# Reshaping an antibody against a HepT-like protein

The target is a HepT-like domain-containing protein from Thermodesulfobacteriota: MSEGGSTLAKRIAGELDQILRIARHVEEDWRNFPRTADDGYLKATAFDPHSFYTGLERVFRLTAGILDGSLPGGEGWHKQLLTQMALEIQGIRPAVISETTWDLLDEYLRFRHLVRNVYSFNLLPEKMQLLVGRLPAAVDQVTQDVLAFVALFLEKTTDPSP

The starting binder is an antibody Fv: VH: EVQLQESGPSLVKPSQTLSLTCSVTGDSVTSDSWNWIRKFPGNKLEYMGYISYSGSTYYSPSLKSRISITRDTSKNQHYLQLNSVTSEDTATYYCASPGSFFYGAFLYWGQGTTLTVSS VL: DIVMTQSHKFMSTSVGHRVSITCKASQDILQFIAWYQQKPGQSPKLLIYWAKHRHTGVPDRFTGSGSGTDFTLTISNVQSEDLADYFCQQFVYKPKTFGGGTKLEIK

Computed backbone of the complex, before any changes:
Amino acid sequence: MSEGGSTLAKRIAGELDQILRIARHVEEDWRNFPRTADDGYLKATAFDPHSFYTGLERVFRLTAGILDGSLPGGEGWHKQLLTQMALEIQGIRPAVISETTWDLLDEYLRFRHLVRNVYSFNLLPEKMQLLVGRLPAAVDQVTQDVLAFVALFLEKTTDPSP
Amino acid sequence: EVQLQESGPSLVKPSQTLSLTCSVTGDSVTSDSWNWIRKFPGNKLEYMGYISYSGSTYYSPSLKSRISITRDTSKNQHYLQLNSVTSEDTATYYCASPGSFFYGAFLYWGQGTTLTVSS
Amino acid sequence: DIVMTQSHKFMSTSVGHRVSITCKASQDILQFIAWYQQKPGQSPKLLIYWAKHRHTGVPDRFTGSGSGTDFTLTISNVQSEDLADYFCQQFVYKPKTFGGGTKLEIK
Repeated sequence: MSEGGSTLAKRIAGELDQILRIARHVEEDWRNFPRTADDGYLKATAFDPHSFYTGLERVFRLTAGILDGSLPGGEGWHKQLLTQMALEIQGIRPAVISETTWDLLDEYLRFRHLVRNVYSFNLLPEKMQLLVGRLPAAVDQVTQDVLAFVALFLEKTTDPSP
Repeated sequence: EVQLQESGPSLVKPSQTLSLTCSVTGDSVTSDSWNWIRKFPGNKLEYMGYISYSGSTYYSPSLKSRISITRDTSKNQHYLQLNSVTSEDTATYYCASPGSFFYGAFLYWGQGTTLTVSS
Repeated sequence: DIVMTQSHKFMSTSVGHRVSITCKASQDILQFIAWYQQKPGQSPKLLIYWAKHRHTGVPDRFTGSGSGTDFTLTISNVQSEDLADYFCQQFVYKPKTFGGGTKLEIK
């Protein structure tokens, strides 16, 4: 358990570094947004919030697979996984993310389904601007929650000295 | 670009309450937390706490009984209160923010304001 | 609290030389460390975040390295404007904590 926890902590840290890279790329793309707002640009920028959530889902799948011993399957598994991360698993682990973080991430999950379900390129610039504008807050909140969770496993694998 | 400016008294008597203001200009929407950090004589830095854009607070355990961080979003200001000060609270006080995409690190710092606790 | 130890309070060097400033964490903090430069009369400035990523505008001669508990800020080809205090900071454990600082001086 403690050796598995230290390995999990290192894998999660690696995924967070990838999420950081995605977030920086989104900021650069958005900085260039004012030049035009055509359909091609909106489709390209729609991938960046989706890539953020997909990266975060890898963190959640790691946690569920290694600690919880079960991953949600079937219809609605994305939402079930997000909700699983917001719940304490008694005797195994505390919640990985707070309820506030869950609310924020649910917006990105809904956007993911909207993009998949829209056949044409009818995404409103306002929706895109909202999701990209919230991205720094979302990344910061989830990183803080995940690092607090990771710290629990670092404490179990090391002898903390005051 | 975000700019932070601390203001408040430069001298406070022991047992009184220190009250400092951090004024934020530029883009307060892109910051997710507003932090207070102090630097003691002798060059030691101490993290004090934050208030988030949602209003949630965190206080370092060593200060938890004496510290309060509040905000006024209409003025883009954040406030530090530290009760029952002693000479050990003499320090330069900074407000700081991670800004966008610098998670855990502090990108923006105010100029700092030096406060002396003395009779 | 996590103790961040910078073993050298003072370091002296000459322009053009290379110095390495070390920081040791009392517990594993993975890569979650930042480095700051504070020149006299100025506020701290972010140099390096997440152990190795340079903030925009920071010269290439500043590099960060390490993981786990042992971290290094290396300044190659030291310039006169590099005279400052250098601090490390961890953010895995709450409260966030800083190293005691290393003052870099030119002989």

The site is largely helical. The light chain (LC) meets Ala13, Leu16, Asp17 and Leu20, along with Leu147, Ala151 and Leu154. The heavy chain (HC) reaches Ala23, Glu27, Pro136 and Asp140.

Antibody residues carry an HC or LC label and are numbered sequentially along each chain; unlabelled residues belong to the target. All structures here are predictions, and the binding outcomes are computed from them, not measured.

## LC Y93F

Problem: LC Tyr93, in CDR-L3, rests against Ala151, Leu154 and Glu155. What happens without its hydroxyl?

Solution: Predicted affinity increases, making this the best design so far. LC Phe93 keeps Ala151 and Leu154, and LC Leu30 picks up Ala9. A plain ring probably suits this greasy patch better.

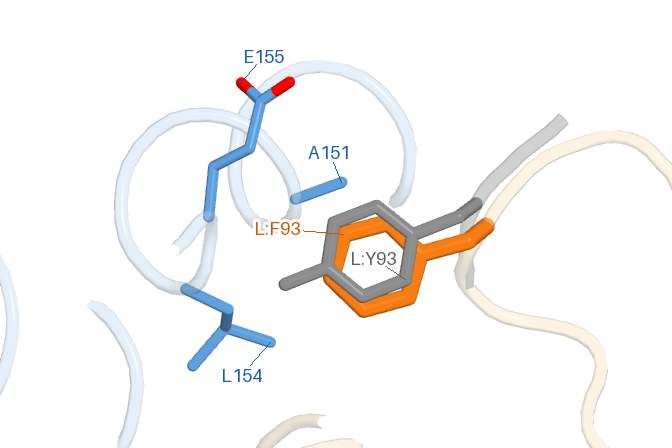
LC Y93F beside Ala151, Leu154 and Glu155, with the old side chain gray, the new one orange and target residues blue. Dashes in these pictures mark polar contacts in a single prediction; the text counts only contacts that most of the models share.

## HC Y53V and LC V92I

Problem: HC Tyr53 lies against Arg134, and LC Val92 against Ala151. How does shrinking one and lengthening the other play out?

Solution: The pair is expected to enhance affinity, and both changes are kept. HC Val53 has no stable contact, while LC Ile92 adds Val150. Extra hydrophobic burial is a plausible reason, though neither change is tested alone.

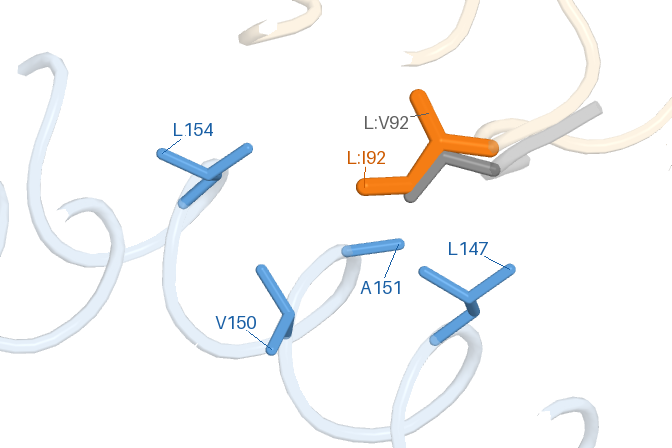
LC V92I among Leu147, Val150, Ala151 and Leu154.

## HC F102N and LC W50I

Problem: HC Phe102 covers Asp140, Thr143 and Gln144, while LC Trp50 spans Leu16, Asp17, Leu20 and Thr143. Can smaller residues do these jobs?

Solution: Predicted affinity decreases, so the mutant is dropped. HC Asn102 only grazes Asp140, and LC Ile50 only Asp17. Both probably lack the breadth of the rings they replace.

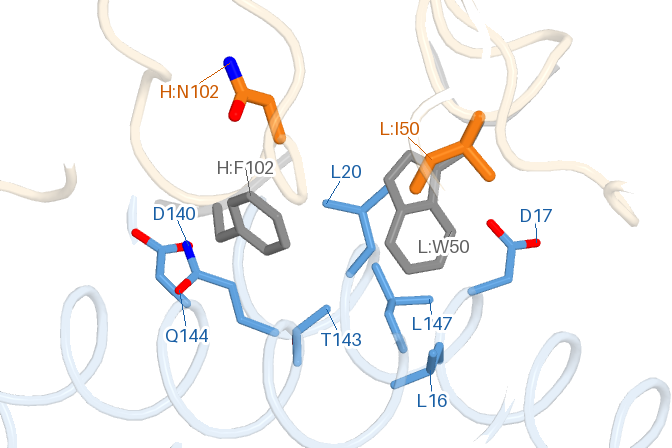
LC W50I and HC F102N near Leu16, Asp17, Leu20, Asp140, Thr143 and Gln144.

## LC W50A/F91H

Problem: LC Trp50 lies across Leu16, Asp17, Leu20 and Thr143, and LC Phe91 meets Leu147. What do alanine and histidine make of these spots?

Solution: This mutant is expected to reduce affinity sharply and is discarded. LC Ala50 hardly reaches Leu20, and LC His91 only brushes Leu147. A new hydrogen bond from LC Thr56 to Glu28 apparently cannot repay the lost hydrophobic contact.

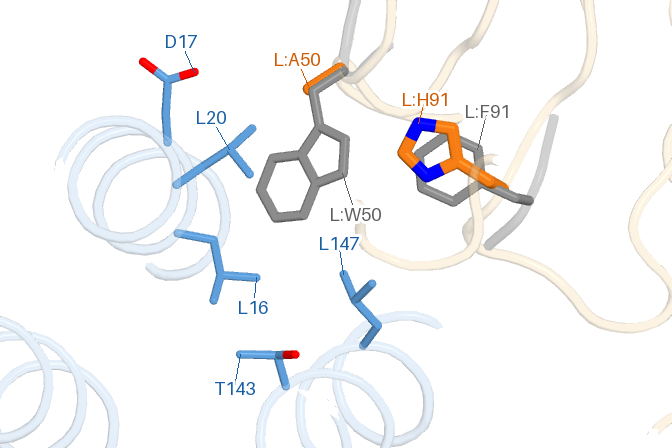
LC W50A/F91H with Leu16, Asp17, Leu20, Thr143 and Leu147.

## HC S52D

Problem: HC Ser52, in CDR-H2, makes no lasting contact with the target. Does a negative charge here matter?

Solution: Predicted affinity is essentially unchanged, and the serine stays. HC Asp52 finds no partner either, which likely explains the indifference.

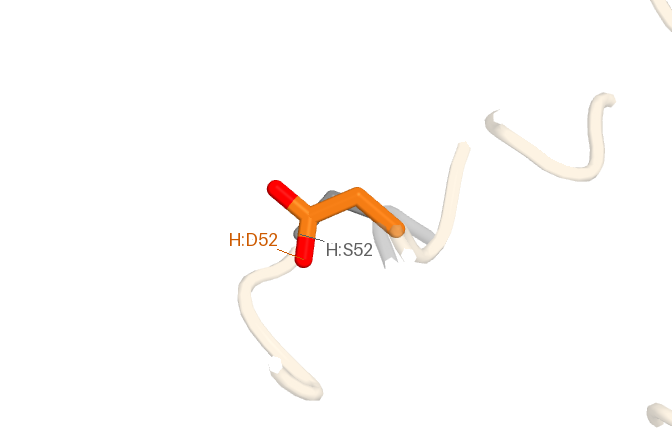
HC S52D, with no target residue near enough to draw.

## HC F101W and LC L30G/T56H

Problem: HC Phe101 nestles among Ala23, Glu27, Leu135, Pro136 and Val139. LC Leu30 touches Ala9, Lys10 and Leu154, and LC Thr56 hydrogen-bonds to Arg31. What follows when all three change?

Solution: Predicted affinity decreases steeply, and the mutant is rejected. No reliable binding arrangement emerges, so there are no contacts to explain the result. Tryptophan may crowd its niche and glycine removes a hydrophobic side chain, but the blame cannot be assigned.

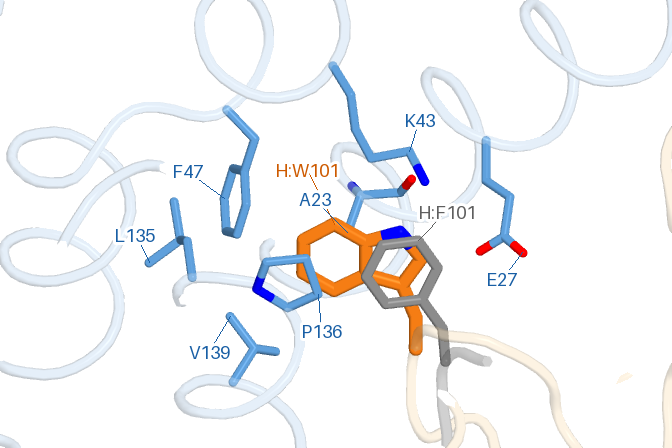
HC F101W amid Ala23, Glu27, Phe47, Leu135, Pro136 and Val139.

## HC F102L and LC F32Y

Problem: HC Phe102 sits on Asp140, Thr143 and Gln144, and LC Phe32 bridges Ala13 and Leu147. How do two conservative changes fare?

Solution: Together they are expected to reduce affinity, so neither is kept. HC Leu102 leaves its patch and just skims Arg24. LC Tyr32 holds its contacts, but LC Gln31 loses a hydrogen bond to the Ala13 backbone. As with asparagine, the missing ring at HC 102 may contribute.

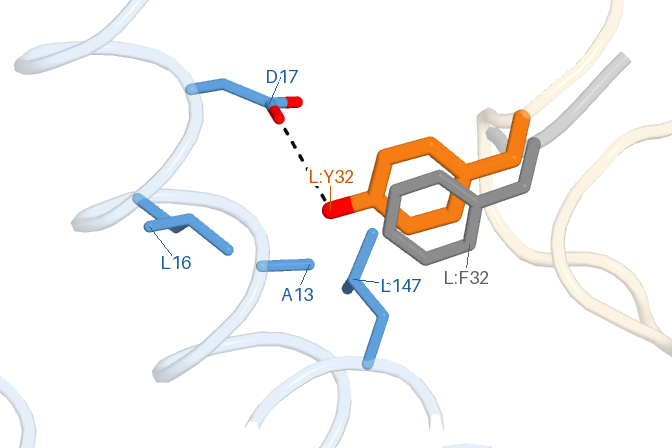
LC F32Y next to Ala13, Leu16, Asp17 and Leu147.

## HC S31P/F101Y and LC F93Y

Problem: HC Ser31 has no regular partner, HC Phe101 occupies the niche by Pro136, and LC Phe93 now touches Ala151, Leu154 and Glu155. What do a proline and two hydroxyls bring?

Solution: Predicted affinity decreases, and the best design so far stands. HC Pro31 stays out of contact, LC Tyr93 keeps the same neighbors, and HC Tyr101 loses Leu135 and Val139. Hydroxyls may be unwelcome at both hydrophobic spots, as the first mutant suggests for LC 93.

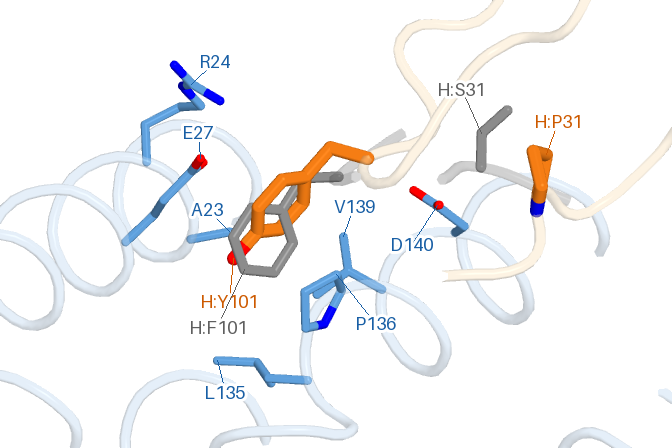
HC S31P/F101Y with Ala23, Glu27, Leu135, Pro136 and Val139.

## HC S100G

Problem: HC Ser100, in CDR-H3, is in faint contact with Pro136. What if its side chain goes?

Solution: Predicted affinity holds about level, and the change is not adopted. HC Gly100 lightly brushes Pro136 and Asp140, suggesting that the serine side chain adds little in this pose.

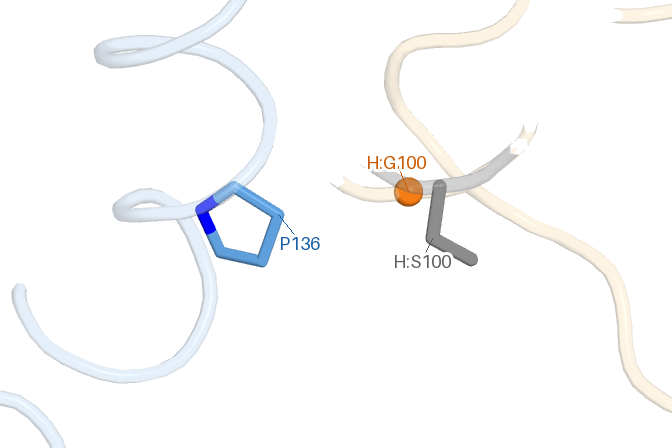
HC S100G beside Pro136.

## HC S100L/Y103E and LC I92K

Problem: HC Ser100 skims Pro136, HC Tyr103 touches Leu20 and hydrogen-bonds to Glu27, and LC Ile92 meets Val150 and Ala151. How does the site take a leucine and two charges?

Solution: The mutant is expected to reduce affinity greatly and is set aside. Its placement on the target is too uncertain to read contacts from. Glutamate near Glu27 and lysine on a nonpolar patch are both plausible liabilities.

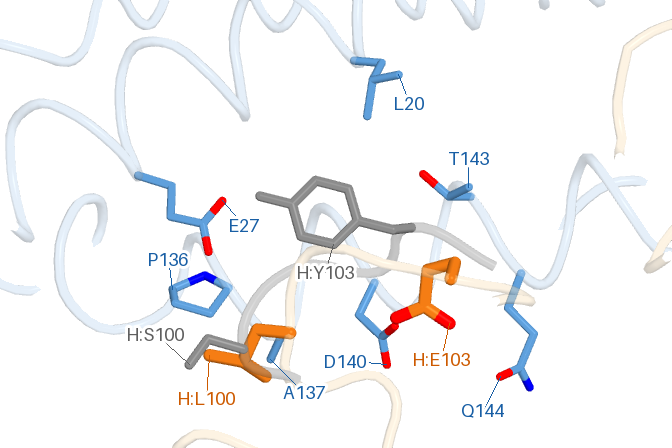
HC S100L/Y103E laid onto the earlier design's pose, with Leu20, Glu27, Pro136 and Asp140.

## HC D32S/Y103F and LC Q31I

Problem: HC Asp32 hydrogen-bonds to Gln144 but sits near the like-charged Asp140. HC Tyr103 bonds to Glu27, and LC Gln31 to the Ala13 backbone. What comes of replacing these polar groups?

Solution: Predicted affinity increases, and this becomes the best design so far. The pose shifts: HC Phe103 settles on Asp140, Thr143, Gln144 and Leu147, LC Ile31 meets Ala13 and Asp17, and HC Ser32 falls out of contact. The HC Ser100 backbone gains a hydrogen bond to Glu27. Less repulsion and better nonpolar contact may both help, but the three changes share the credit.

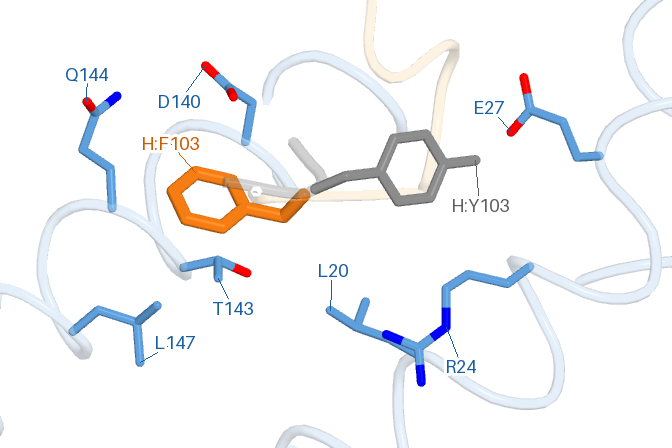
HC Y103F with Leu20, Glu27, Asp140, Thr143, Gln144 and Leu147.

## HC D27Y and LC Q27Y/Y49W

Problem: HC Asp27 forms a salt bridge with Arg31, LC Gln27 grazes Leu154 and Glu155, and LC Tyr49 leans on Arg24. What does more aromatic bulk do?

Solution: It is expected to reduce affinity, so the changes are dropped. HC Tyr27 reaches Trp30 and Lys43, LC Tyr27 finds Thr158 and Pro160, and LC Trp49 stays on Arg24. Meanwhile HC Phe101 loses Arg24, Trp30 and its backbone bond to Glu27. The new peripheral contacts may come at the center's expense.

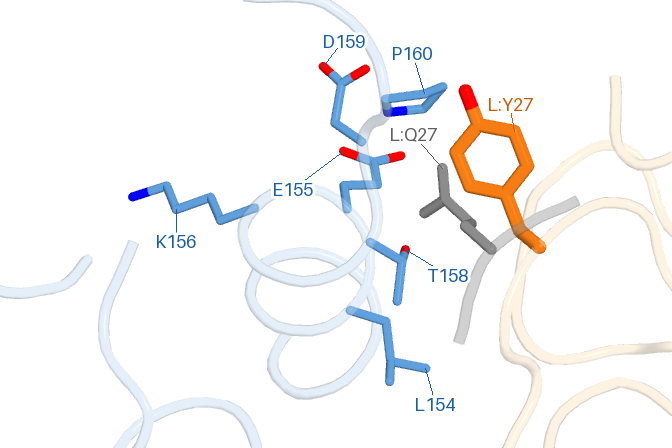
LC Q27Y near Leu154, Glu155, Thr158 and Pro160.

## HC D27Q

Problem: HC Asp27 pairs with the positive charge of Arg31. What does a neutral glutamine do instead?

Solution: Predicted affinity hardly moves, and the aspartate is retained. HC Gln27 still touches Arg31 without the salt bridge, so that bridge seems dispensable and is unlikely to explain the previous loss alone.

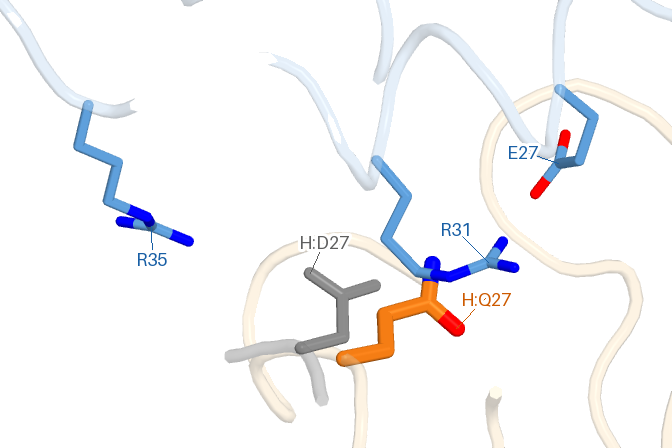
HC D27Q with Glu27, Arg31 and Arg35.

## HC Y108G and LC D28V

Problem: HC Tyr108 lightly touches Glu27 and Arg31, and LC Asp28 rests on Leu154. How do glycine and valine compare?

Solution: Predicted affinity decreases, and the mutant is not carried forward. HC Gly108 has no consistent contact, and LC Val28 scarcely meets Leu154. HC Ser100 loses its backbone bond to Glu27, hinting that the tyrosine may support CDR-H3, though either change could be responsible.

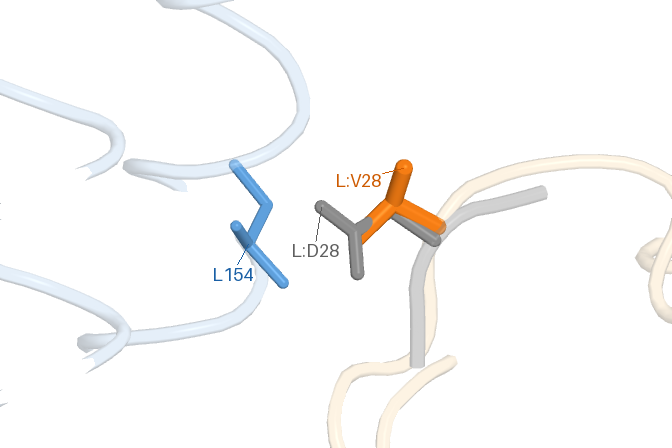
LC D28V beside Leu154.

## HC F101M

Problem: HC Phe101 now contacts Ala23, Arg24, Trp30, Phe47, Pro136 and Val139, while its backbone bonds to Glu27. Can a flexible hydrophobic side chain stand in?

Solution: This change is expected to reduce affinity, so phenylalanine stays. HC Met101 touches only Ala23 and Glu27, and neighboring CDR-H3 contacts fall away. The pocket appears to favor phenylalanine's shape, consistent with the tryptophan and tyrosine mutants.

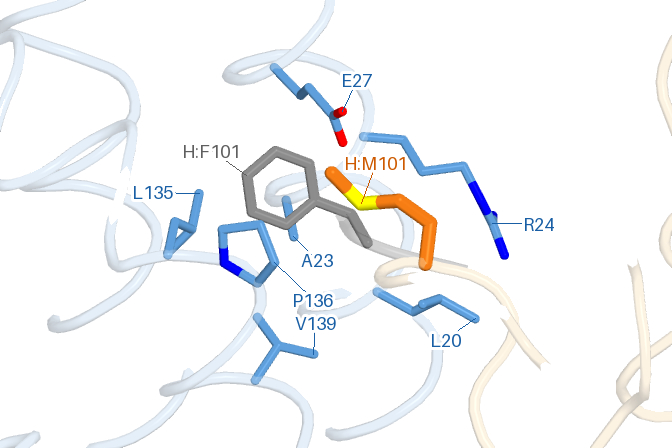
HC F101M among Ala23, Arg24, Glu27, Pro136 and Val139.

## The final design

The best design overall carries HC D32S/Y53V/Y103F and LC Q31I/V92I/Y93F. Its predicted affinity is far above the start's, and its interface is modelled with confidence.

Its sequence is: VH: EVQLQESGPSLVKPSQTLSLTCSVTGDSVTSSSWNWIRKFPGNKLEYMGYISVSGSTYYSPSLKSRISITRDTSKNQHYLQLNSVTSEDTATYYCASPGSFFFGAFLYWGQGTTLTVSS VL: DIVMTQSHKFMSTSVGHRVSITCKASQDILIFIAWYQQKPGQSPKLLIYWAKHRHTGVPDRFTGSGSGTDFTLTISNVQSEDLADYFCQQFIFKPKTFGGGTKLEIK

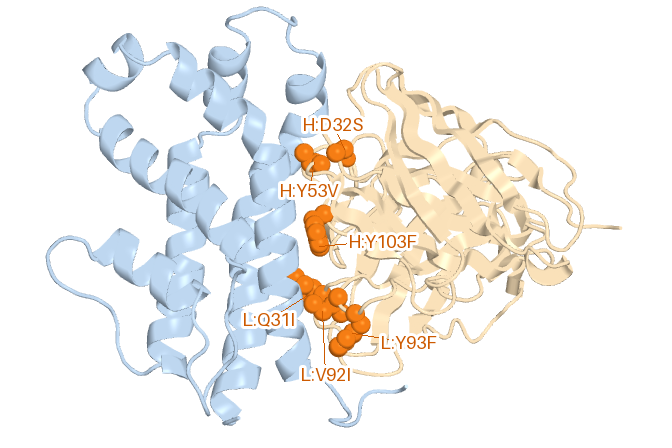
The final complex, with the target pale blue, the binder pale orange and side chains that differ from the start as orange spheres.

## What this target wants

The predictions favor an aromatic CDR-H3. The firmest case is HC Phe101, in the pocket lined by Ala23, Trp30, Phe47, Pro136 and Val139. HC Phe102 lies against Arg24 and Glu27, HC Phe103 covers the stretch from Asp140 to Leu147, and the loop's backbone hydrogen-bonds to Glu27.

On the light chain, they favor a broad ring at LC Trp50, over Leu16 and Leu20, and nonpolar side chains elsewhere. LC Leu30, Ile31 and Phe32 cover the area around Ala9 and Ala13, while LC Phe91, Ile92 and Phe93 follow the strip from Leu147 to Leu154.

The predictions disfavor smaller replacements for the central rings, hydroxyls or charges on hydrophobic patches, and probably an acid beside Asp140, though most of this evidence comes from combined changes. Modest changes at HC 27, HC 52 and HC 100 make little predicted difference.